The starting design is a 68-residue helical minibinder set against head decoration protein D of bacteriophage lambda. Every structure and binding outcome here is a computational prediction, with nothing measured.

Target: MTLETYTPDTRFATSEPAYTTEITIASGEDLAALTPLGQLTATGEFVEWAPGAADGSEVATRMTVAAVDATGGAVVTQAYKSGCFNTDLVVWGAATALQKSLAFAGTPISVQTAG

Starting design: LRFYKRRIIRIIEKYARGHRLKNAWIRQVQNAQSVEDLIVIAEYLLRKAKSPEMKRELRRVLRALRNL

This is the structural model for those sequences.
Amino acid sequence: MTLETYTPDTRFATSEPAYTTEITIASGEDLAALTPLGQLTATGEFVEWAPGAADGSEVATRMTVAAVDATGGAVVTQAYKSGCFNTDLVVWGAATALQKSLAFAGTPISVQTAG
Amino acid sequence: LRFYKRRIIRIIEKYARGHRLKNAWIRQVQNAQSVEDLIVIAEYLLRKAKSPEMKRELRRVLRALRNL
Repeated sequence: MTLETYTPDTRFATSEPAYTTEITIASGEDLAALTPLGQLTATGEFVEWAPGAADGSEVATRMTVAAVDATGGAVVTQAYKSGCFNTDLVVWGAATALQKSLAFAGTPISVQTAG
Repeated sequence: LRFYKRRIIRIIEKYARGHRLKNAWIRQVQNAQSVEDLIVIAEYLLRKAKSPEMKRELRRVLRALRNL
């Protein structure tokens, strides 16, 4: 961890450090920044978090740092593995309020309102 | 609420055959607790839709839901 990688912006709800790690986004994904990600159990690649799935993508464990265009093939990128984020800026897709509240349970990522 | 759940599920079944997330999307609709939940789901599906026919049907459902 280095403080030099911390950039103040509205995505963070607190001053907790956010750490990143390198992941592979599966071919076919087209994702905005701050999109929750699940890991496919068959391949280890990450896709958009999909509550209700049964392939591993139903468990949110990472989140995109920046937009990712993998429509032309799998893309290696940095993803958050920890931090406290402003829920209003997270790209939740079709998640219900309950699904949002449970999304990162048990991970070093959390979400809340900024304040 | 059941009427609109059935409409959205039929759209998913018709236009998302073979899609990795077909069953997950159906489950999301089944678990919806309000008209607002269905609007969120339908708007998401509209962003994901690739065919003009699917988009037209989702827009019709959204118009109906927004008038409830």

The binder sits mostly against target loops, using helices 2 and 3. Its loop residue R20 forms salt bridges with target E29 and D55, hydrogen-bonds to target S57 and leans on target V47. On helix 2, L21, A24 and R27 follow the target's A50 to A53 stretch, while Q28 reaches target A94 and Q99. On helix 3, V40 and Y44 cover the loop carrying target G93 and A94, and K48 pairs with target E48.

## Trial 1: Q28I

Binder Q28 hydrogen-bonds to target Q99 and the backbone of target A94. Status of Q28I: predicted affinity about level with the starting design, which remains the working design. Isoleucine only grazes target P51 and A94, while binder R47 gains a salt bridge to target E48 that may offset the lost hydrogen bonds.

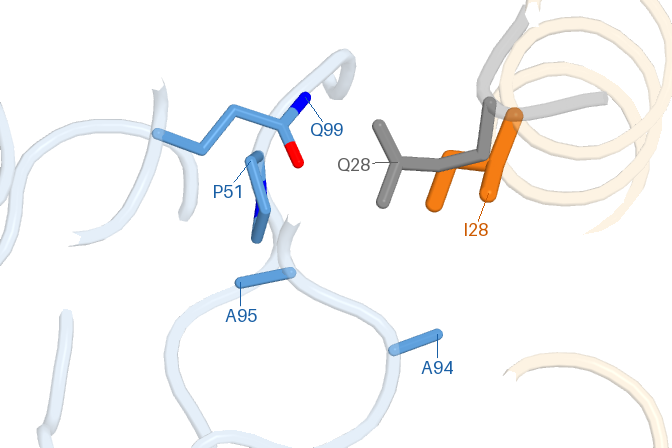
Q28I, with the old side chain gray, the new one orange, and target P51, A94, A95 and Q99 blue. Here and below, any dashes link polar atoms that lie close in one sampled model; the text counts only contacts that most of the models share.

## Trial 2: D37T

Binder D37, on helix 3, lightly brushes target T96. Relative to the working design, D37T seems to disfavor complex formation in the model. The variant has no reliable placement, and so faint an original contact does not explain the loss.

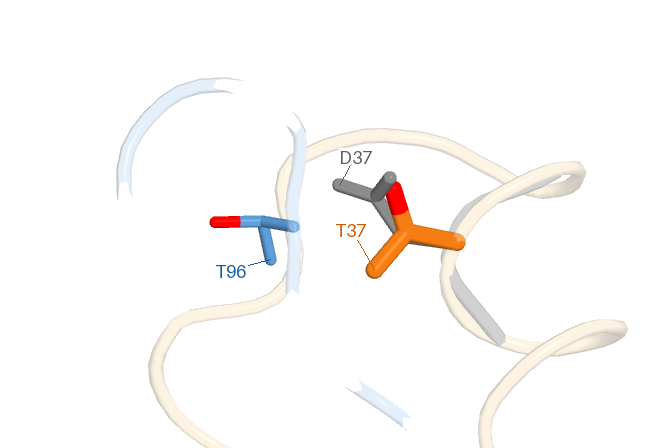
D37T overlaid on the earlier pose, beside target T96.

## Trial 3: V40A

Binder V40, on helix 3, rests against target A94. The prediction is that V40A probably leaves the binder holding the target more tightly. Alanine just skims target G93 and A94, but binder I41 now meets target A94 and binder R47 pairs with target E48. The smaller side chain may let the helix settle against the loop. V40A enters the working design.

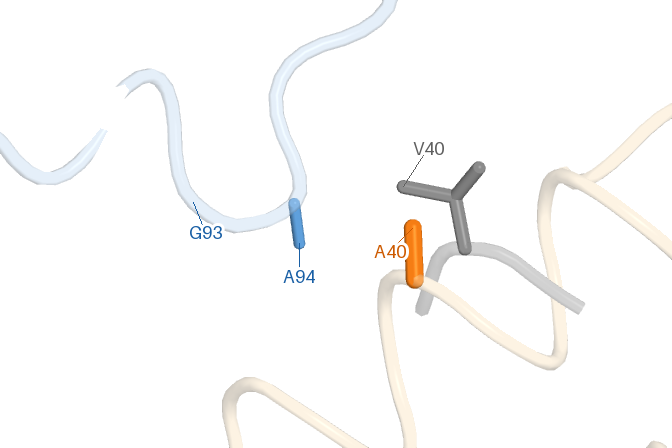
V40A beside target G93 and A94.

## Trial 4: R20M+R47K+K50I

Binder R20 bonds with target D55 and S57, binder R47 pairs with target E48, and binder loop residue K50 grazes target G28. Modelled with the target, the R20M+R47K+K50I variant is seemingly a much weaker binder. No dependable arrangement emerges. Methionine cannot keep the salt bridge to target D55, a plausible cost, though the shorter lysine at 47 or the loop change could contribute.

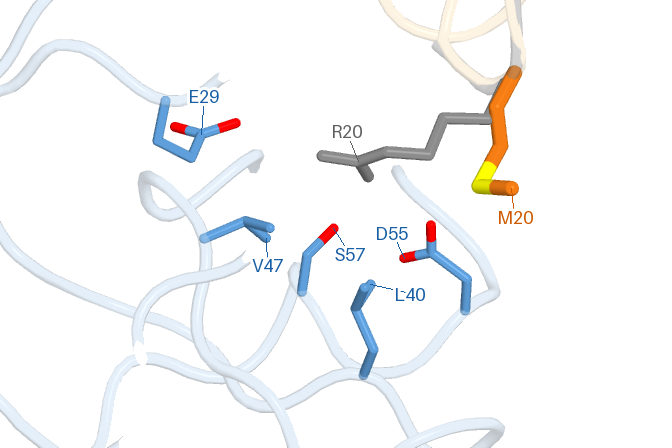
R20M overlaid on the earlier pose, near target E29, V47, D55 and S57.

## Trial 5: L21P+A24R+R27E

On binder helix 2, L21 lies against target A50, A24 against target G52, and R27 hydrogen-bonds to that glycine's backbone. Status of L21P+A24R+R27E: predicted affinity greatly diminished versus the working design. The binder's position is uncertain. Proline may distort the helix, and arginine may be too large for the space alanine occupies.

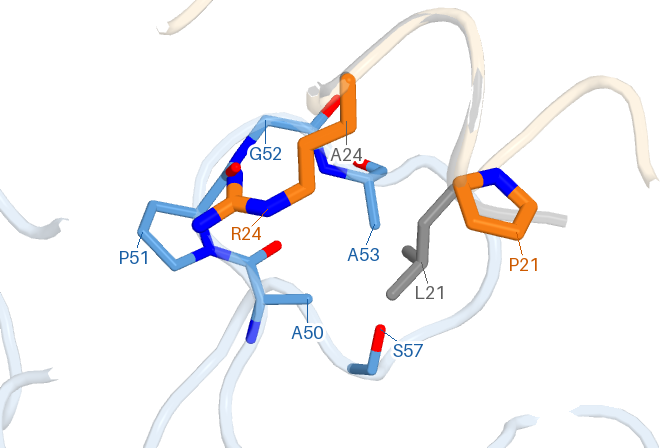
A24R and L21P overlaid on the earlier pose, along target A50 to A53.

## Trial 6: R20Q+L21M+R47Y

Binder R20 engages target D55 and S57, while binder L21 and R47 meet target A50 and E48, respectively. Relative to the working design, R20Q+L21M+R47Y is predicted to strongly disfavor complex formation. The new contacts cannot be read reliably. Replacing both arginines with neutral residues probably costs attraction to the target's acidic side chains.

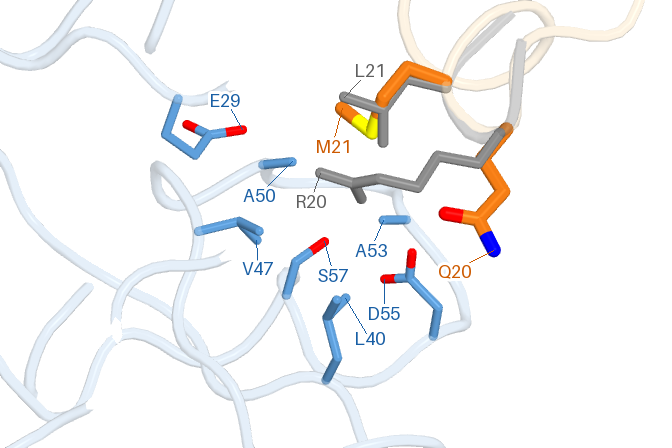
R20Q and L21M overlaid on the earlier pose, near target V47, A50, D55 and S57.

## Trial 7: R2F+K22M+R27Q

Binder R2 on helix 1 and K22 on helix 2 have no lasting target contact; binder R27 hydrogen-bonds to the backbone of target G52. R2F+K22M+R27Q probably leaves the binder attached more tightly, as computed. None of the new residues steadily touches the target, so contacts do not explain the gain, although the bond to target G52 appears dispensable. All three substitutions are carried forward.

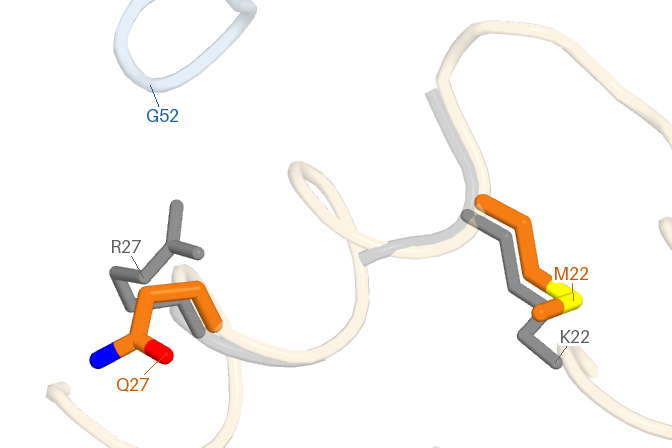
R27Q and K22M with target G52.

## Trial 8: L21F+R47E+K48Q

Binder L21 touches target A50. On helix 3, R47 pairs with target E48, and K48 now bridges target E29 and E48. The modelled L21F+R47E+K48Q variant is seemingly a far weaker binder. It finds no convincing position. A likely cause is that an acid and a neutral amide replace the positive charges facing the target's glutamates; phenylalanine's bulk may add to the cost.

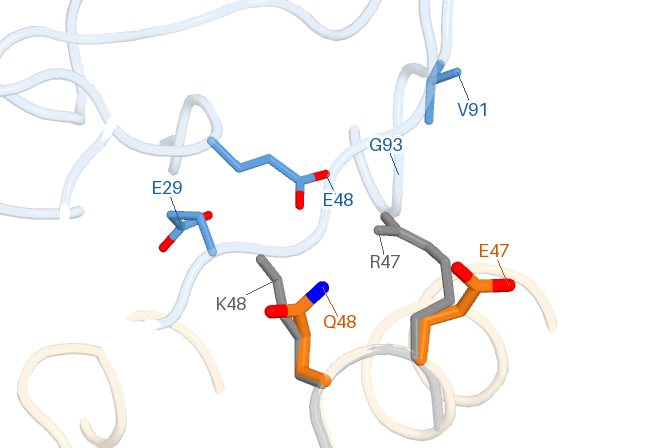
R47E and K48Q overlaid on the earlier pose, near target E29 and E48.

## Trial 9: Q28L

Binder Q28 still hydrogen-bonds to target Q99 and the backbone of target A94. Status of Q28L: computed affinity diminished versus the working design. Leucine makes only glancing contact with those residues, and its side chain cannot hydrogen-bond. Isoleucine also loses the bonds in trial 1 without a net penalty, perhaps because that variant gains the binder R47 salt bridge, which the working design now already has.

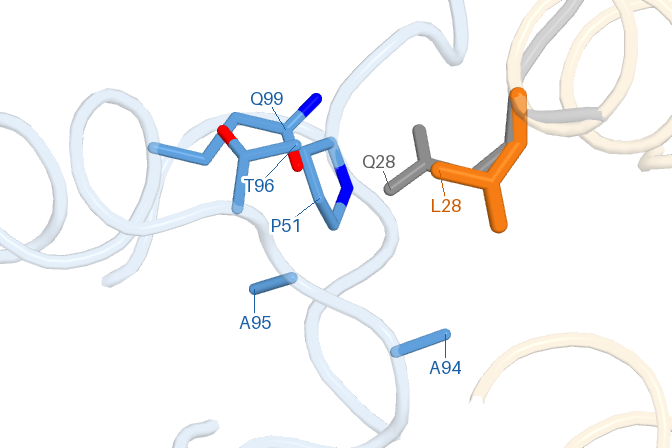
Q28L among target P51, A94, T96 and Q99.

## Trial 10: L21V+R47I+K48E

Binder L21 sits on target A50, binder R47 pairs with target E48, and binder K48 with target E29 and E48. Relative to the working design, L21V+R47I+K48E seems to heavily disfavor the modelled complex. No trustworthy binding geometry results. Charge repulsion is a reasonable suspect, since a glutamate would face the target's acids with no arginine beside it to compensate.

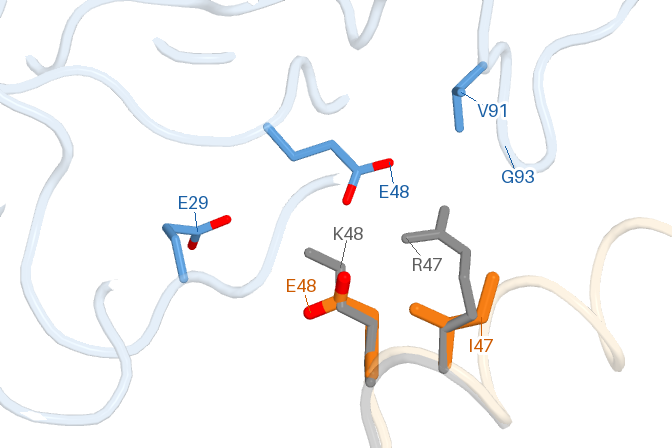
K48E and R47I overlaid on the earlier pose, near target E29 and E48.

## Trial 11: F3Y

Binder F3, on helix 1, makes no persistent contact with the target. F3Y is expected to leave the binder bound about as tightly as before. Tyrosine also stays off the interface, so its added hydroxyl presumably has no target partner. The working design keeps F3.

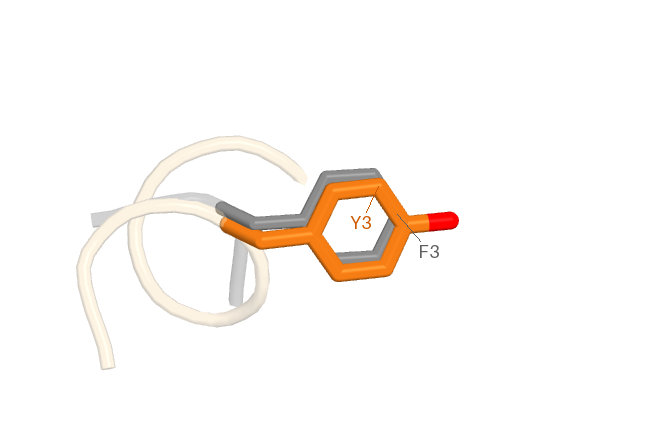
F3Y, with no target residue near enough to draw.

## Trial 12: Y44N+R47S+K48N

Binder Y44 lies across target G93 and A94, while binder R47 and K48 supply helix 3's salt bridges. In the modelled complex, Y44N+R47S+K48N looks like a much weaker binder. Its placement is unresolved. These short, neutral side chains probably replace neither the ring's broad surface nor the positive charges, and the two losses cannot be separated here.

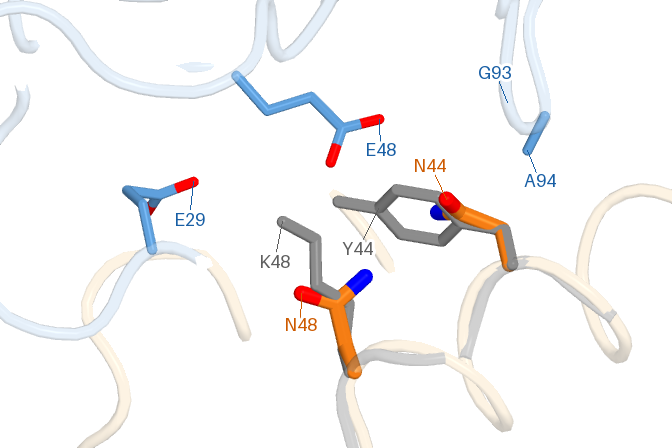
Y44N and K48N overlaid on the earlier pose, near target E29, E48, G93 and A94.

## Trial 13: L21F+A24G+Y44E

Binder L21 rests on target A50, binder A24 on target G52, and binder Y44 on target G93 and A94. Status of L21F+A24G+Y44E: predicted affinity sharply diminished. The model gives no firm interface. Packing may suffer on both helices, since phenylalanine changes the shape at 21, glycine removes a methyl group and tends to loosen helices, and glutamate trades a ring for a charge.

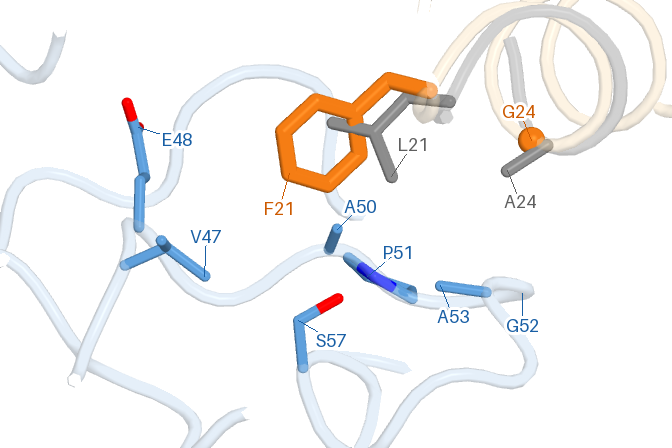
L21F and A24G overlaid on the earlier pose, along target A50 to A53.

## Trial 14: A24N+Y44D+K48Y

Binder A24 contacts target G52, binder Y44 covers target G93 and A94, and binder K48 bridges target E29 and E48. Relative to the working design, A24N+Y44D+K48Y is computed to make complex formation far less favorable. The resulting contacts are uncertain. Adding an acid while removing a lysine likely suits this acidic surface poorly, and asparagine may crowd target G52.

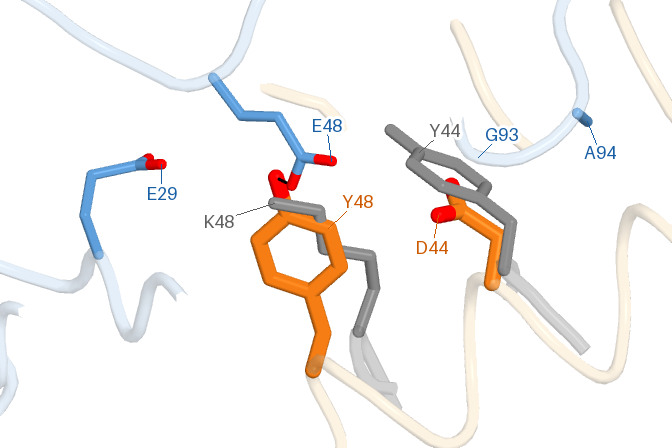
Y44D and K48Y with target E29, E48, G93 and A94.

## Trial 15: Y44H+R47L+K48R

On binder helix 3, Y44 meets target G93 and A94, R47 meets target E48, and K48 meets target E29 and E48. By prediction, Y44H+R47L+K48R probably leaves the binder holding on much less tightly. No well-defined complex appears. Keeping a ring at 44 and a positive charge at 48 is not enough here, perhaps because exact shape matters or because leucine forfeits the salt bridge at 47.

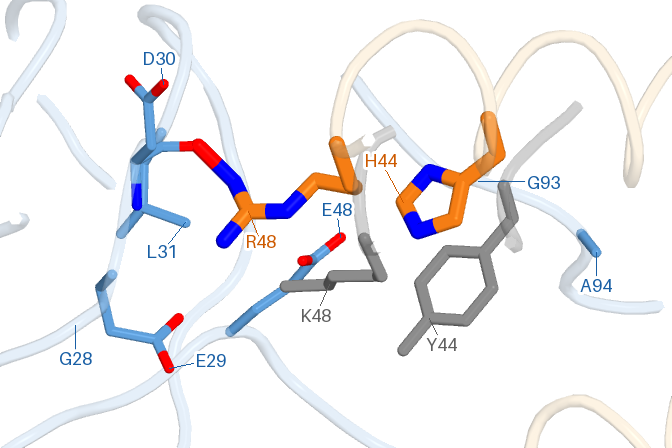
K48R and Y44H with target E29, E48, G93 and A94.

## Trial 16: L21N+Q28V+I41F

Binder L21 and I41 lean on target A50 and A94, respectively, and binder Q28 hydrogen-bonds to target A94 and Q99. The L21N+Q28V+I41F variant, modelled with the target, is seemingly a far weaker binder. It cannot be placed with confidence. Asparagine makes a nonpolar contact polar, valine gives up the hydrogen bonds, and phenylalanine may overfill the space at target A94; any of these could matter.

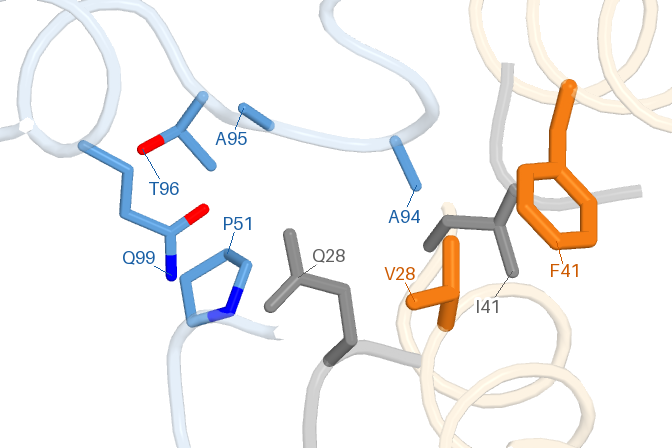
Q28V and I41F near target P51, A94, T96 and Q99.

## Trial 17: Q30R+D37E+A42V

Binder Q30 on helix 2, and D37 and A42 on helix 3, have no sustained target contact in the working design. Status of Q30R+D37E+A42V: predicted affinity improved. Binder E37 just reaches target T96, while binder R30 and V42 stay off the interface. That light touch hardly explains the gain, and an effect on the binder's own fold is possible. The working design takes all three substitutions.

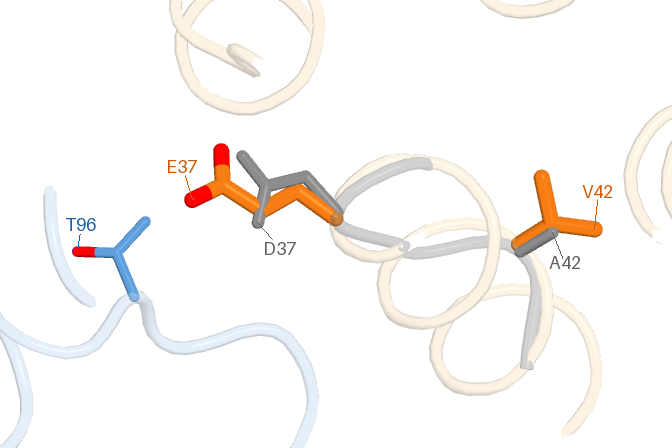
D37E and A42V with target T96.

## Trial 18: A24V

Binder A24, on helix 2, sits against target G52. Relative to the working design, A24V seems to strongly disfavor complex formation in the prediction. Valine rests on target A53 instead, and the salt bridges from binder R47 to target E48 and from binder K48 to target E29 disappear. The branched side chain probably shifts the binder enough to disturb helix 3 as well.

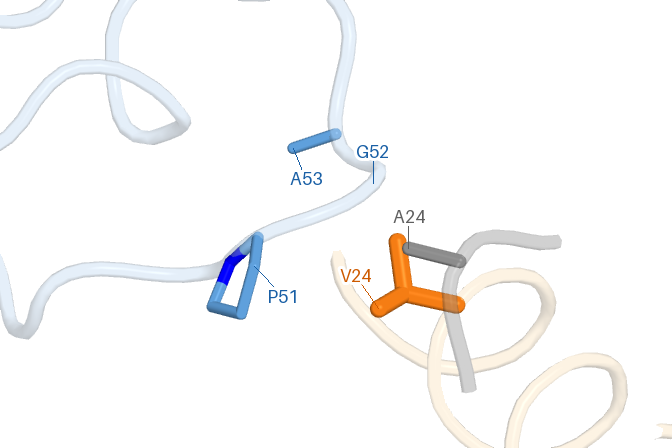
A24V beside target P51, G52 and A53.

## Trial 19: A24L+R47L+K48E

Binder A24 touches target G52, binder R47 pairs with target E48, and binder K48 with target E29 and E48. A24L+R47L+K48E is expected to leave the binder bound far less tightly. No credible docking emerges. The variant likely combines crowding at 24 with lost attraction and new repulsion at the target's glutamates.

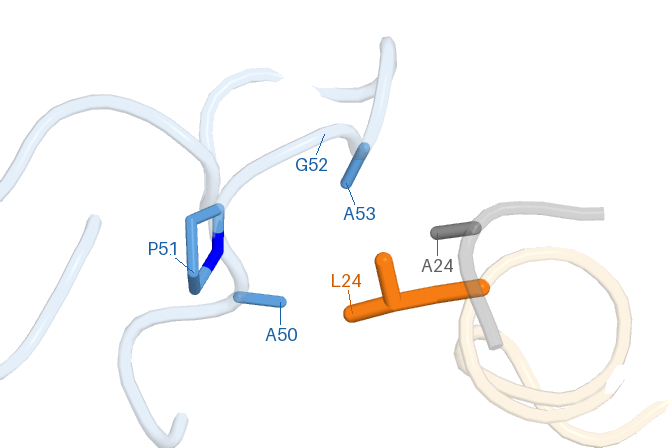
A24L along target A50 to A53.

## The resulting design

The best design overall is the working design from trial 17, carrying R2F+K22M+R27Q+Q30R+D37E+V40A+A42V. It is predicted to bind far better than the start, with a confidently modelled interface.

Final design: LFFYKRRIIRIIEKYARGHRLMNAWIQQVRNAQSVEELIAIVEYLLRKAKSPEMKRELRRVLRALRNL

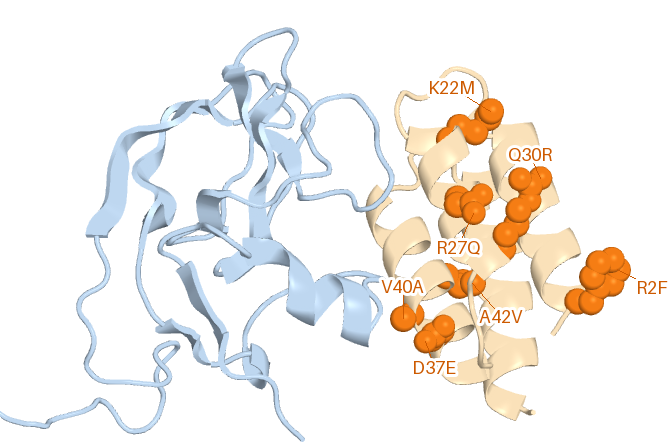
The whole final complex, with the target pale blue, the binder pale orange, and side chains that differ from the start as orange spheres.

## What this target wants

The predictions favor positive side chains facing the target's acids. Binder R20 pairs with target D55 while contacting target V47 and S57, binder R47 pairs with target E48, and binder K48 with target E29 and E48. Every variant that neutralizes or reverses one of these charges fares far worse, though always alongside other substitutions, so their individual weights are unknown.

Against the target's loops, the predictions favor a close, mostly nonpolar fit: binder L21 on target A50, binder I41 on target A94, and the ring of binder Y44 over target G93 and A94. Single substitutions give the clearest advice. Alanine is preferred to valine at both binder positions 24 and 40, and glutamine at 28, bonding to target A94 and Q99, is preferred to leucine, although isoleucine is tolerated in the starting design. The modelled outcomes argue against added bulk at 24, acids at 44, 47 or 48, and replacing several of these interface residues at once.